The target, a DUF3006 domain-containing protein from Chitinophaga: MEQFTLDFDLDGKGYIVVVTPQTMPDGTIYNARLEDLDIRFLPAEDGSLLPVSTTGADPRLLNAIATRILERVNAKNRGKDMGSIP

The starting binder, an antibody Fv: VH: EVQLVESGGGVVQPGGSLRLSCAASGFLSRDNRVHWVRQAPGKGLEWVSVISGRGTLKYYADSVKGRFSISRDDSKNSLYLQMNSLRTEDTALYYCAKEALFYDGGVRYPLEVMDVWGQGTTVTVSS VL: QSVLTQPPSASGTPGQRVTISCSGSSSNIGSSYVNWYQQLPGTAPKLLIYSNNKRPSGVPDRFSGSKSGTSASLAISGLQSEDEADYYCAAMDNSMRWVFGGGTKLTVL

The site spans target strands bearing Phe4 to Asp7, Ile16 and Val18, a helical face running from Thr67 to Lys76, and loop regions that include the first few residues, Glu35 and the tail from Asp81 to Pro86. Binder residues are marked VH or VL and numbered sequentially along each chain.

Every structure and outcome here is computed, not measured in an assay. Each mutant is compared with the parent sequence, meaning the best design so far. We begin with an Fv that cannot be placed on the target with confidence.

## Mutant 1

Is the VH S52A/A100Q/R108L mutant a stronger binder?

Result: No, it is predicted to be weaker. These mutations remove a hydroxyl in CDR-H2, and add an amide and remove a positive charge in CDR-H3. Neither sequence docks reliably, so we have no contacts to explain the decline.

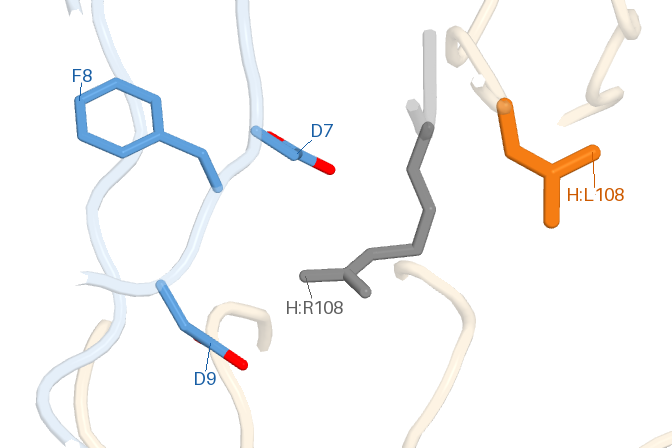
VH R108L near target Asp7, Phe8 and Asp9, with the old side chain in gray, the new one in orange and target residues in blue. Throughout, dashed lines are the polar contacts of just the one model drawn; the discussion ignores those that don't recur across predictions.

## Mutant 2

Is VH L57K/D104Y likely to hurt the interaction?

Result: No, it should actually help. A credible pose emerges, with VH Lys57 of CDR-H2 against target Ile16 and VH Tyr104 of CDR-H3 against target Ala75. Lysine's long hydrocarbon stem can cover a nonpolar residue, and tyrosine plausibly suits an alanine better than aspartate does. We cannot divide the credit, and both mutations enter the parent sequence.

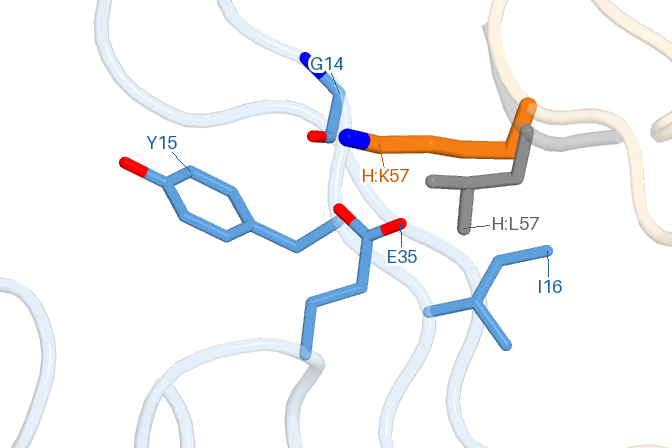
VH L57K near target Ile16 and Glu35, with the old binder laid onto the new pose.

## Mutant 3

After VH Y103E, does the binder attach better?

Result: No, it is predicted to attach about as before. Neither tyrosine nor glutamate at this CDR-H3 position keeps in contact with the target, which probably explains why so different a side chain is tolerated. Elsewhere, the backbone of VL Met92 gains a hydrogen bond to target Gln3, without evident benefit. The parent sequence stays.

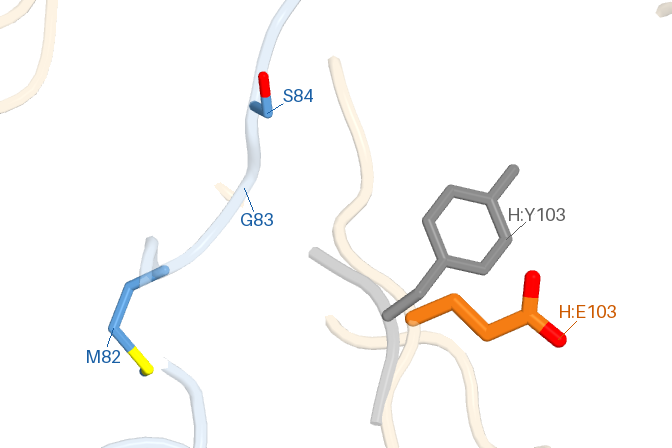
VH Y103E near target Met82, Gly83 and Ser84.

## Mutant 4

Does VH V113L make a stronger binder?

Result: No, the prediction is for a much weaker one. VH Val113 only grazes target Ile85, yet with leucine there is no reliable pose. So faint a contact does not explain the loss. Perhaps the compact, branched valine helps shape CDR-H3, and we keep it.

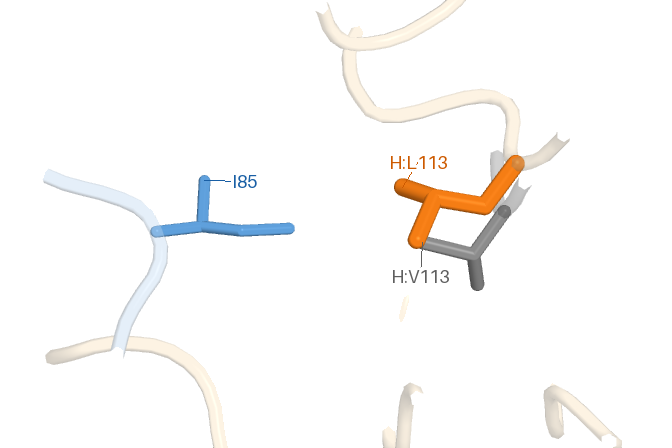
VH V113L beside target Ile85.

## Mutant 5

Should we expect VH T56V/K57R with VL S27T to hurt the interaction?

Result: Yes, it likely hurts a great deal. In the parent sequence, VH Lys57 rests on target Ile16, while VH Thr56 and VL Ser27 just brush target Gly14 and Gln3, respectively. Each mutation looks conservative, but together they leave the docking uncertain. We cannot tell which is responsible, and none is kept.

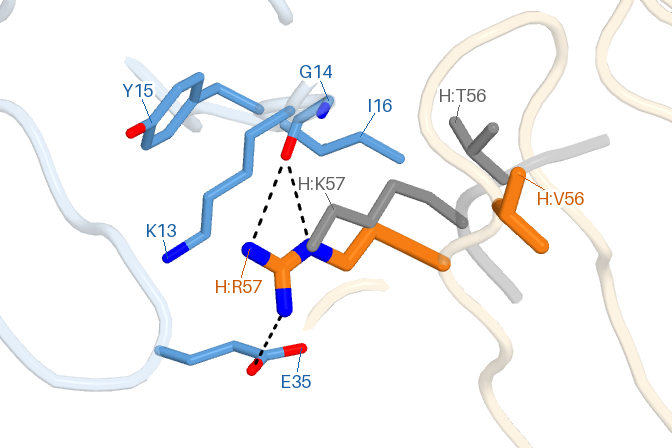
VH T56V/K57R near target Gly14, Ile16 and Glu35.

## Mutant 6

With VH Y104V/E112D and VL S57K, does the binder attach better?

Result: Yes, it is predicted to attach better. VH Val104 lies against target Glu71, whereas the tyrosine lay against Ala75. The shorter VH Asp112 gives up glutamate's contact with target Phe4 but still hydrogen-bonds to the backbone and side chain of target Thr5, and VH Pro110 now meets that threonine too.

VL Lys57 makes no lasting contact here, although the serine had a backbone hydrogen bond and packing with target Pro86. A closer fit of CDR-H3 may account for the gain, but no mutation is isolated. All three are carried forward.

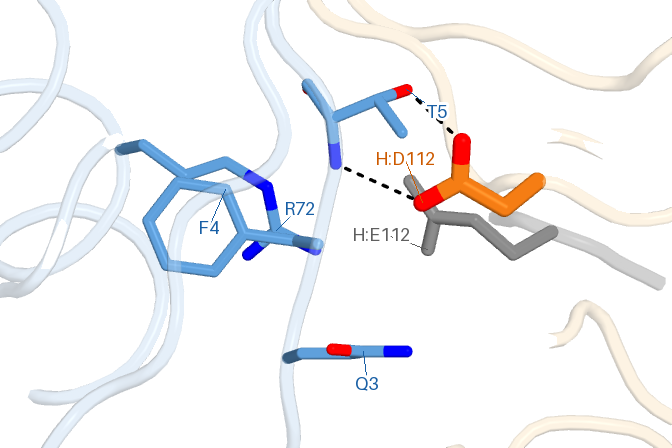
VH E112D near target Phe4 and Thr5.

## Mutant 7

Is the VH K57L/P110Q mutant a stronger binder?

Result: No, it is predicted to be far weaker. Restoring VH Leu57 gives contact with target Gly14, Tyr15 and Ile16, but sacrifices the salt bridge that lysine now makes with target Glu35. VH Gln110 trades proline's packing against target Thr5 and Asp7 for a backbone hydrogen bond to target Arg72.

VH Val107 also leaves target Arg68, and VH Arg108 loses its hydrogen bond to the target Asp7 backbone. Removing a rigid proline may rearrange the loop, though either mutation could be costly. Neither is kept.

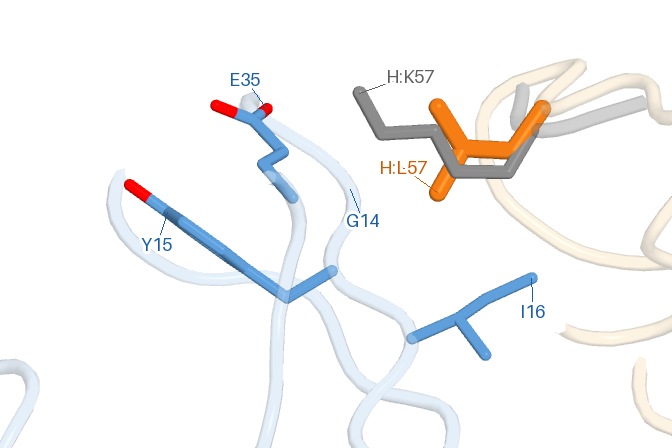
VH K57L near target Tyr15, Ile16 and Glu35.

## Mutant 8

Is VH V107R likely to harm the interaction?

Result: No, it is expected to help. Like the valine, VH Arg107 leans on target Arg68, but it also forms a salt bridge with target Glu71, one helical turn along. That pairing apparently outweighs having its positive charge close to Arg68. This mutation comes alone, so it earns the credit and joins the parent sequence.

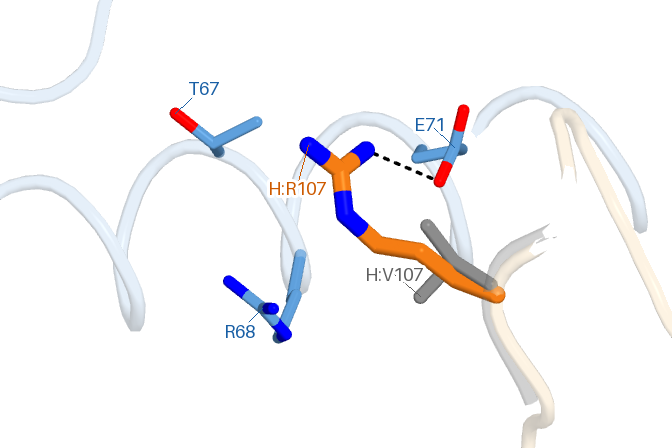
VH V107R beside target Thr67, Arg68 and Glu71.

## Mutant 9

After VH S52G/Y103G, does the binder hold the target better?

Result: No, it is predicted to hold less well. VH Ser52 sits against target Ile16, whereas glycine only skims Ile16 and Asp7. VH position 103 loses a faint contact with target Asp81.

VH Pro110 slips off target Asp7 and gains a backbone hydrogen bond to target Arg72, while VH Arg33 gains packing against Asp7. VH Asp115 and VL Pro56 both lose their packing with target Ile85. The added glycines may loosen the loops, and we keep neither.

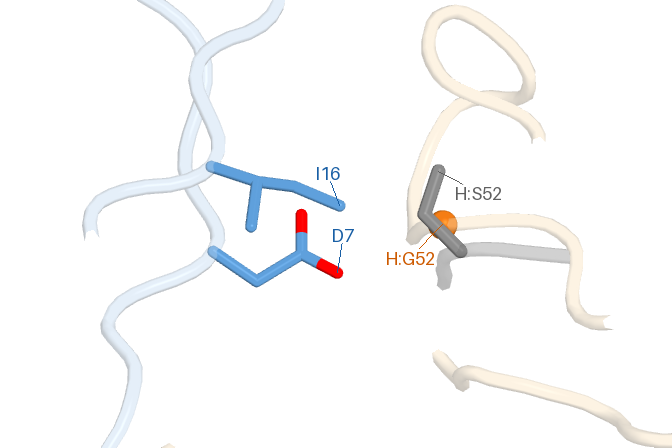
VH S52G near target Asp7 and Ile16.

## Mutant 10

Does VH Y109R with VL Y50F give a stronger binder?

Result: No, it gives a much weaker one in the prediction, with no dependable pose. VH Tyr109 nestles among target Leu6, Arg68, Glu71 and Arg72 and hydrogen-bonds to Glu71. Arginine would replace that ring with a positive charge near the target's arginines. Framework residue VL Tyr50 has only a glancing contact with target Met82, so the VH mutation is the likelier cause, though it is not tested alone. Both tyrosines stay.

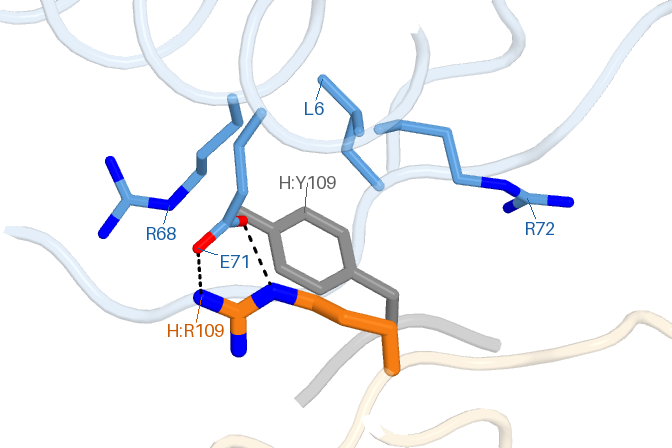
VH Y109R among target Leu6, Arg68, Glu71 and Arg72.

## Mutant 11

Would VH V104T with VL M92Q hurt the interaction?

Result: Yes, it is predicted to hurt badly. VH Thr104 still meets target Glu71 and adds Ala75. In CDR-L3, VL Gln92 exchanges methionine's packing against target Gln3 and Thr5 for a hydrogen bond to Thr5.

Meanwhile, VH Arg33 loses its hydrogen bond to target Thr5 and its salt bridge with Asp7, and merely rests against Thr5. VH Asp112 loses its packing there. The glutamine may compete for the threonine's hydroxyl, although the VH mutation could contribute. The parent sequence stays.

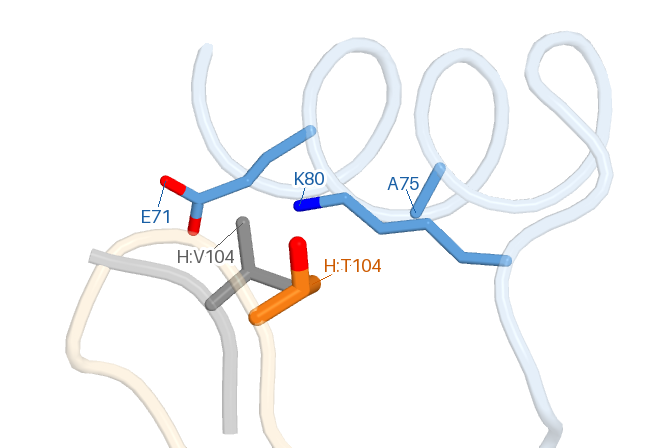
VH V104T near target Glu71, Ala75 and Lys80.

## Mutant 12

After VH L111F, does the binder attach better?

Result: No, it is predicted to attach far less well. VH Leu111 lies against target Met82, a good nonpolar match. Phenylalanine is also hydrophobic, yet the complex can no longer be modelled with confidence. The larger, stiffer ring probably does not fit this space, so leucine remains.

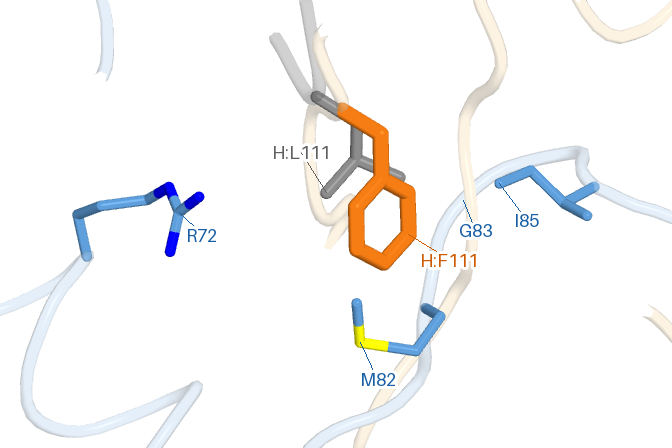
VH L111F near target Arg72, Met82 and Ile85, with the mutant laid onto the earlier design's pose.

## Mutant 13

Is the VH L101V mutant a stronger binder?

Result: No, it is predicted to bind about as well. VH Leu101 only brushes target Met82, and the shorter valine makes no consistent contact. The backbone hydrogen bond from VH Gly53 to target Asp7 also disappears, as does VL Pro56's contact with target Ile85, suggesting that these are dispensable here. We keep the parent sequence.

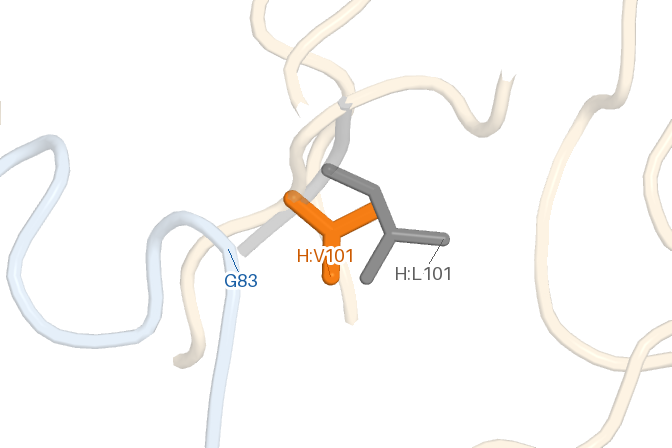
VH L101V near target Gly83.

## Mutant 14

Is VH S52A/Y59F/F102H likely to hurt the interaction?

Result: Yes, it likely hurts severely. VH positions 52 and 59 lose their hydroxyls but stay against target Ile16. VH Phe102 spans target Arg72 and Met82, whereas the smaller, more polar histidine reaches only Met82. VH Pro110 also loses target Thr5. Poorer CDR-H3 packing is a plausible reason, but the hydroxyls may matter too. None of these is kept.

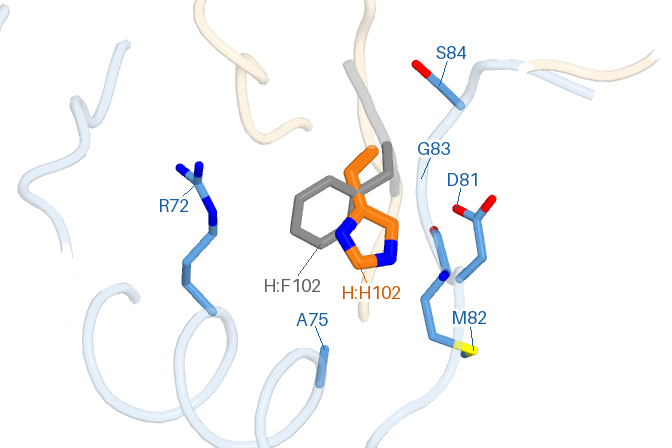
VH F102H near target Arg72, Ala75 and Met82.

## Mutant 15

With VH R33Y/P110M and VL N94Y, does the binder attach better?

Result: No, it is expected to attach much less well. In CDR-H1, VH Tyr33 touches and hydrogen-bonds to target Asp7, but lacks arginine's salt bridge there and its hydrogen bond to Thr5. VH Met110, like the earlier glutamine, leaves target Thr5 and Asp7 for a backbone hydrogen bond to Arg72. VL Tyr94 loses asparagine's hydrogen bonds to target Gln3 and target Arg33.

VH Gly53, VH Asp112 and VL Pro56 lose contacts as well. With damage this widespread we cannot blame one mutation, and the parent sequence stays.

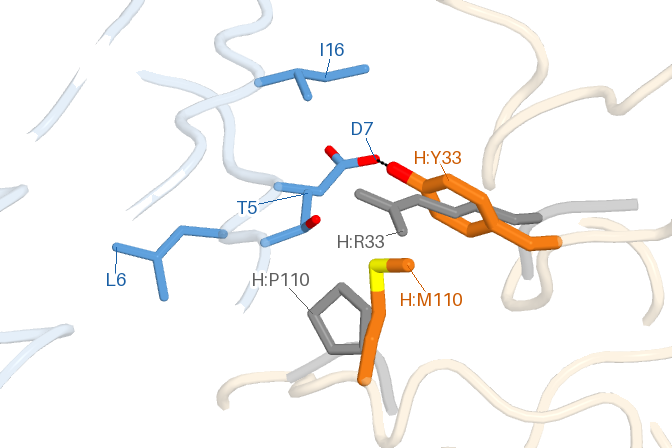
VH R33Y/P110M near target Thr5, Leu6 and Asp7.

## Mutant 16

Does VL K57S make a stronger binder?

Result: No, the predicted binding is about the same. In the current parent sequence, VL Lys57 of CDR-L2 rests against target Pro86, and their backbones share a hydrogen bond. Serine keeps only a light touch. This contact seems to matter little, which suggests that the gain in mutant 6 comes from its VH mutations. Lysine stays.

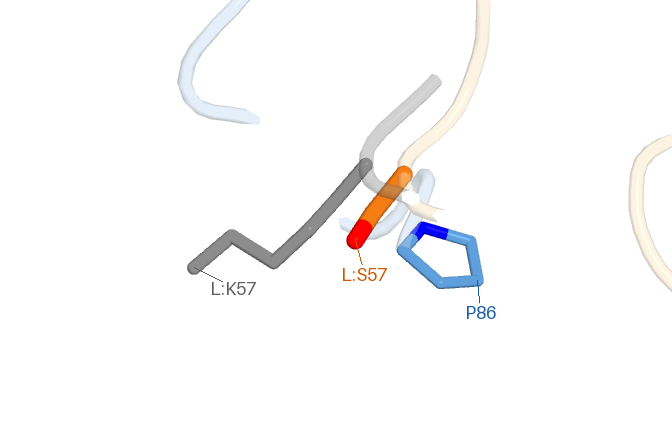
VL K57S beside target Pro86.

## Mutant 17

Should VH F102I/R107K with VL Y50Q hurt the interaction?

Result: Yes, it is predicted to hurt greatly. VH Ile102 loses phenylalanine's contacts with target Arg72 and Met82. VH Lys107 keeps the salt bridge with target Glu71 but leaves Arg68, and VL Gln50 grazes target Met82 as the tyrosine did. The pose shifts, and VH Pro110 comes away from target Thr5. Losing the aromatic ring at VH 102 is a reasonable suspect, though not an isolated one. We keep none of the three.

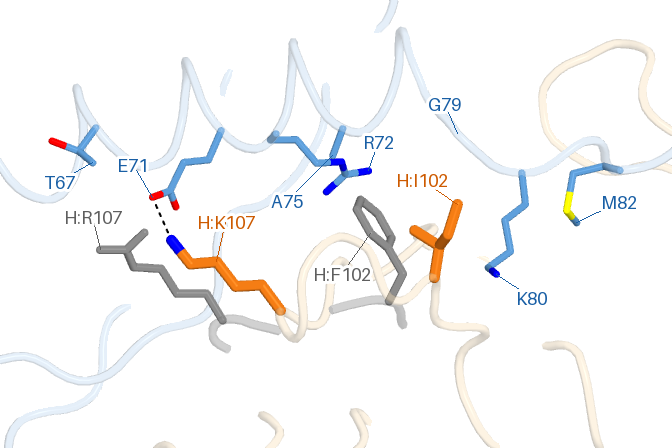
VH F102I/R107K near target Glu71, Arg72 and Met82.

## What does this target want?

The best design is mutant 8, which carries VH L57K/D104V/V107R/E112D and VL S57K. It has a confidently modelled interface and is predicted to bind far better than the start.

Its sequence: VH: EVQLVESGGGVVQPGGSLRLSCAASGFLSRDNRVHWVRQAPGKGLEWVSVISGRGTKKYYADSVKGRFSISRDDSKNSLYLQMNSLRTEDTALYYCAKEALFYVGGRRYPLDVMDVWGQGTTVTVSS VL: QSVLTQPPSASGTPGQRVTISCSGSSSNIGSSYVNWYQQLPGTAPKLLIYSNNKRPKGVPDRFSGSKSGTSASLAISGLQSEDEADYYCAAMDNSMRWVFGGGTKLTVL

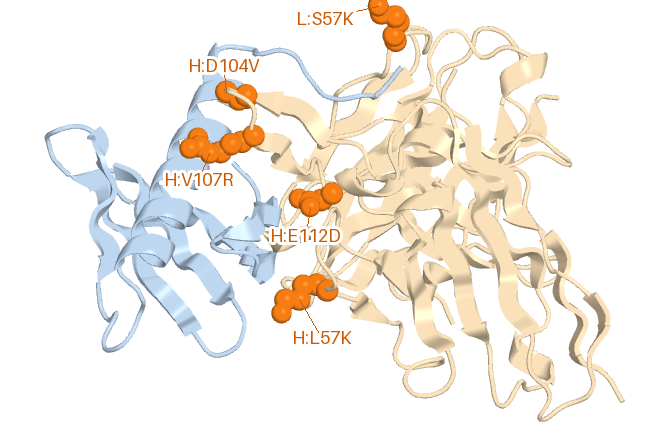
The final complex, with the target in pale blue, the binder in pale orange and the side chains that differ from the start as orange spheres.

On the target's helix, the predictions favor a long, positive side chain at VH 107 to pair with Glu71, the clearest single gain. Beside it, they favor valine at VH 104 and the rings of VH Tyr109 and Phe102 against target Arg72, with VH Phe102 and Leu111 covering target Met82.

Along the strands, they favor VH Arg33 and Asp112 as polar partners for target Thr5, with the arginine also pairing with target Asp7. VH Pro110 lies over both, and every mutant that loses any of that packing is predicted to be weaker. VH Ser52, Lys57 and Tyr59 gather around target Ile16, with the lysine reaching Glu35, while VL Met92 and Asn94 engage target Gln3. Most of this evidence comes from combined mutations, so the individual preferences are tentative.

The predictions argue against extra bulk at VH 111 and 113 and, less directly, against adding glycines at VH 52 and 103 together or trading packing and salt bridges for new hydrogen bonds. They leave more freedom at the margins, where VH 101, VH 103 and VL 57 each accept a substitution with little effect.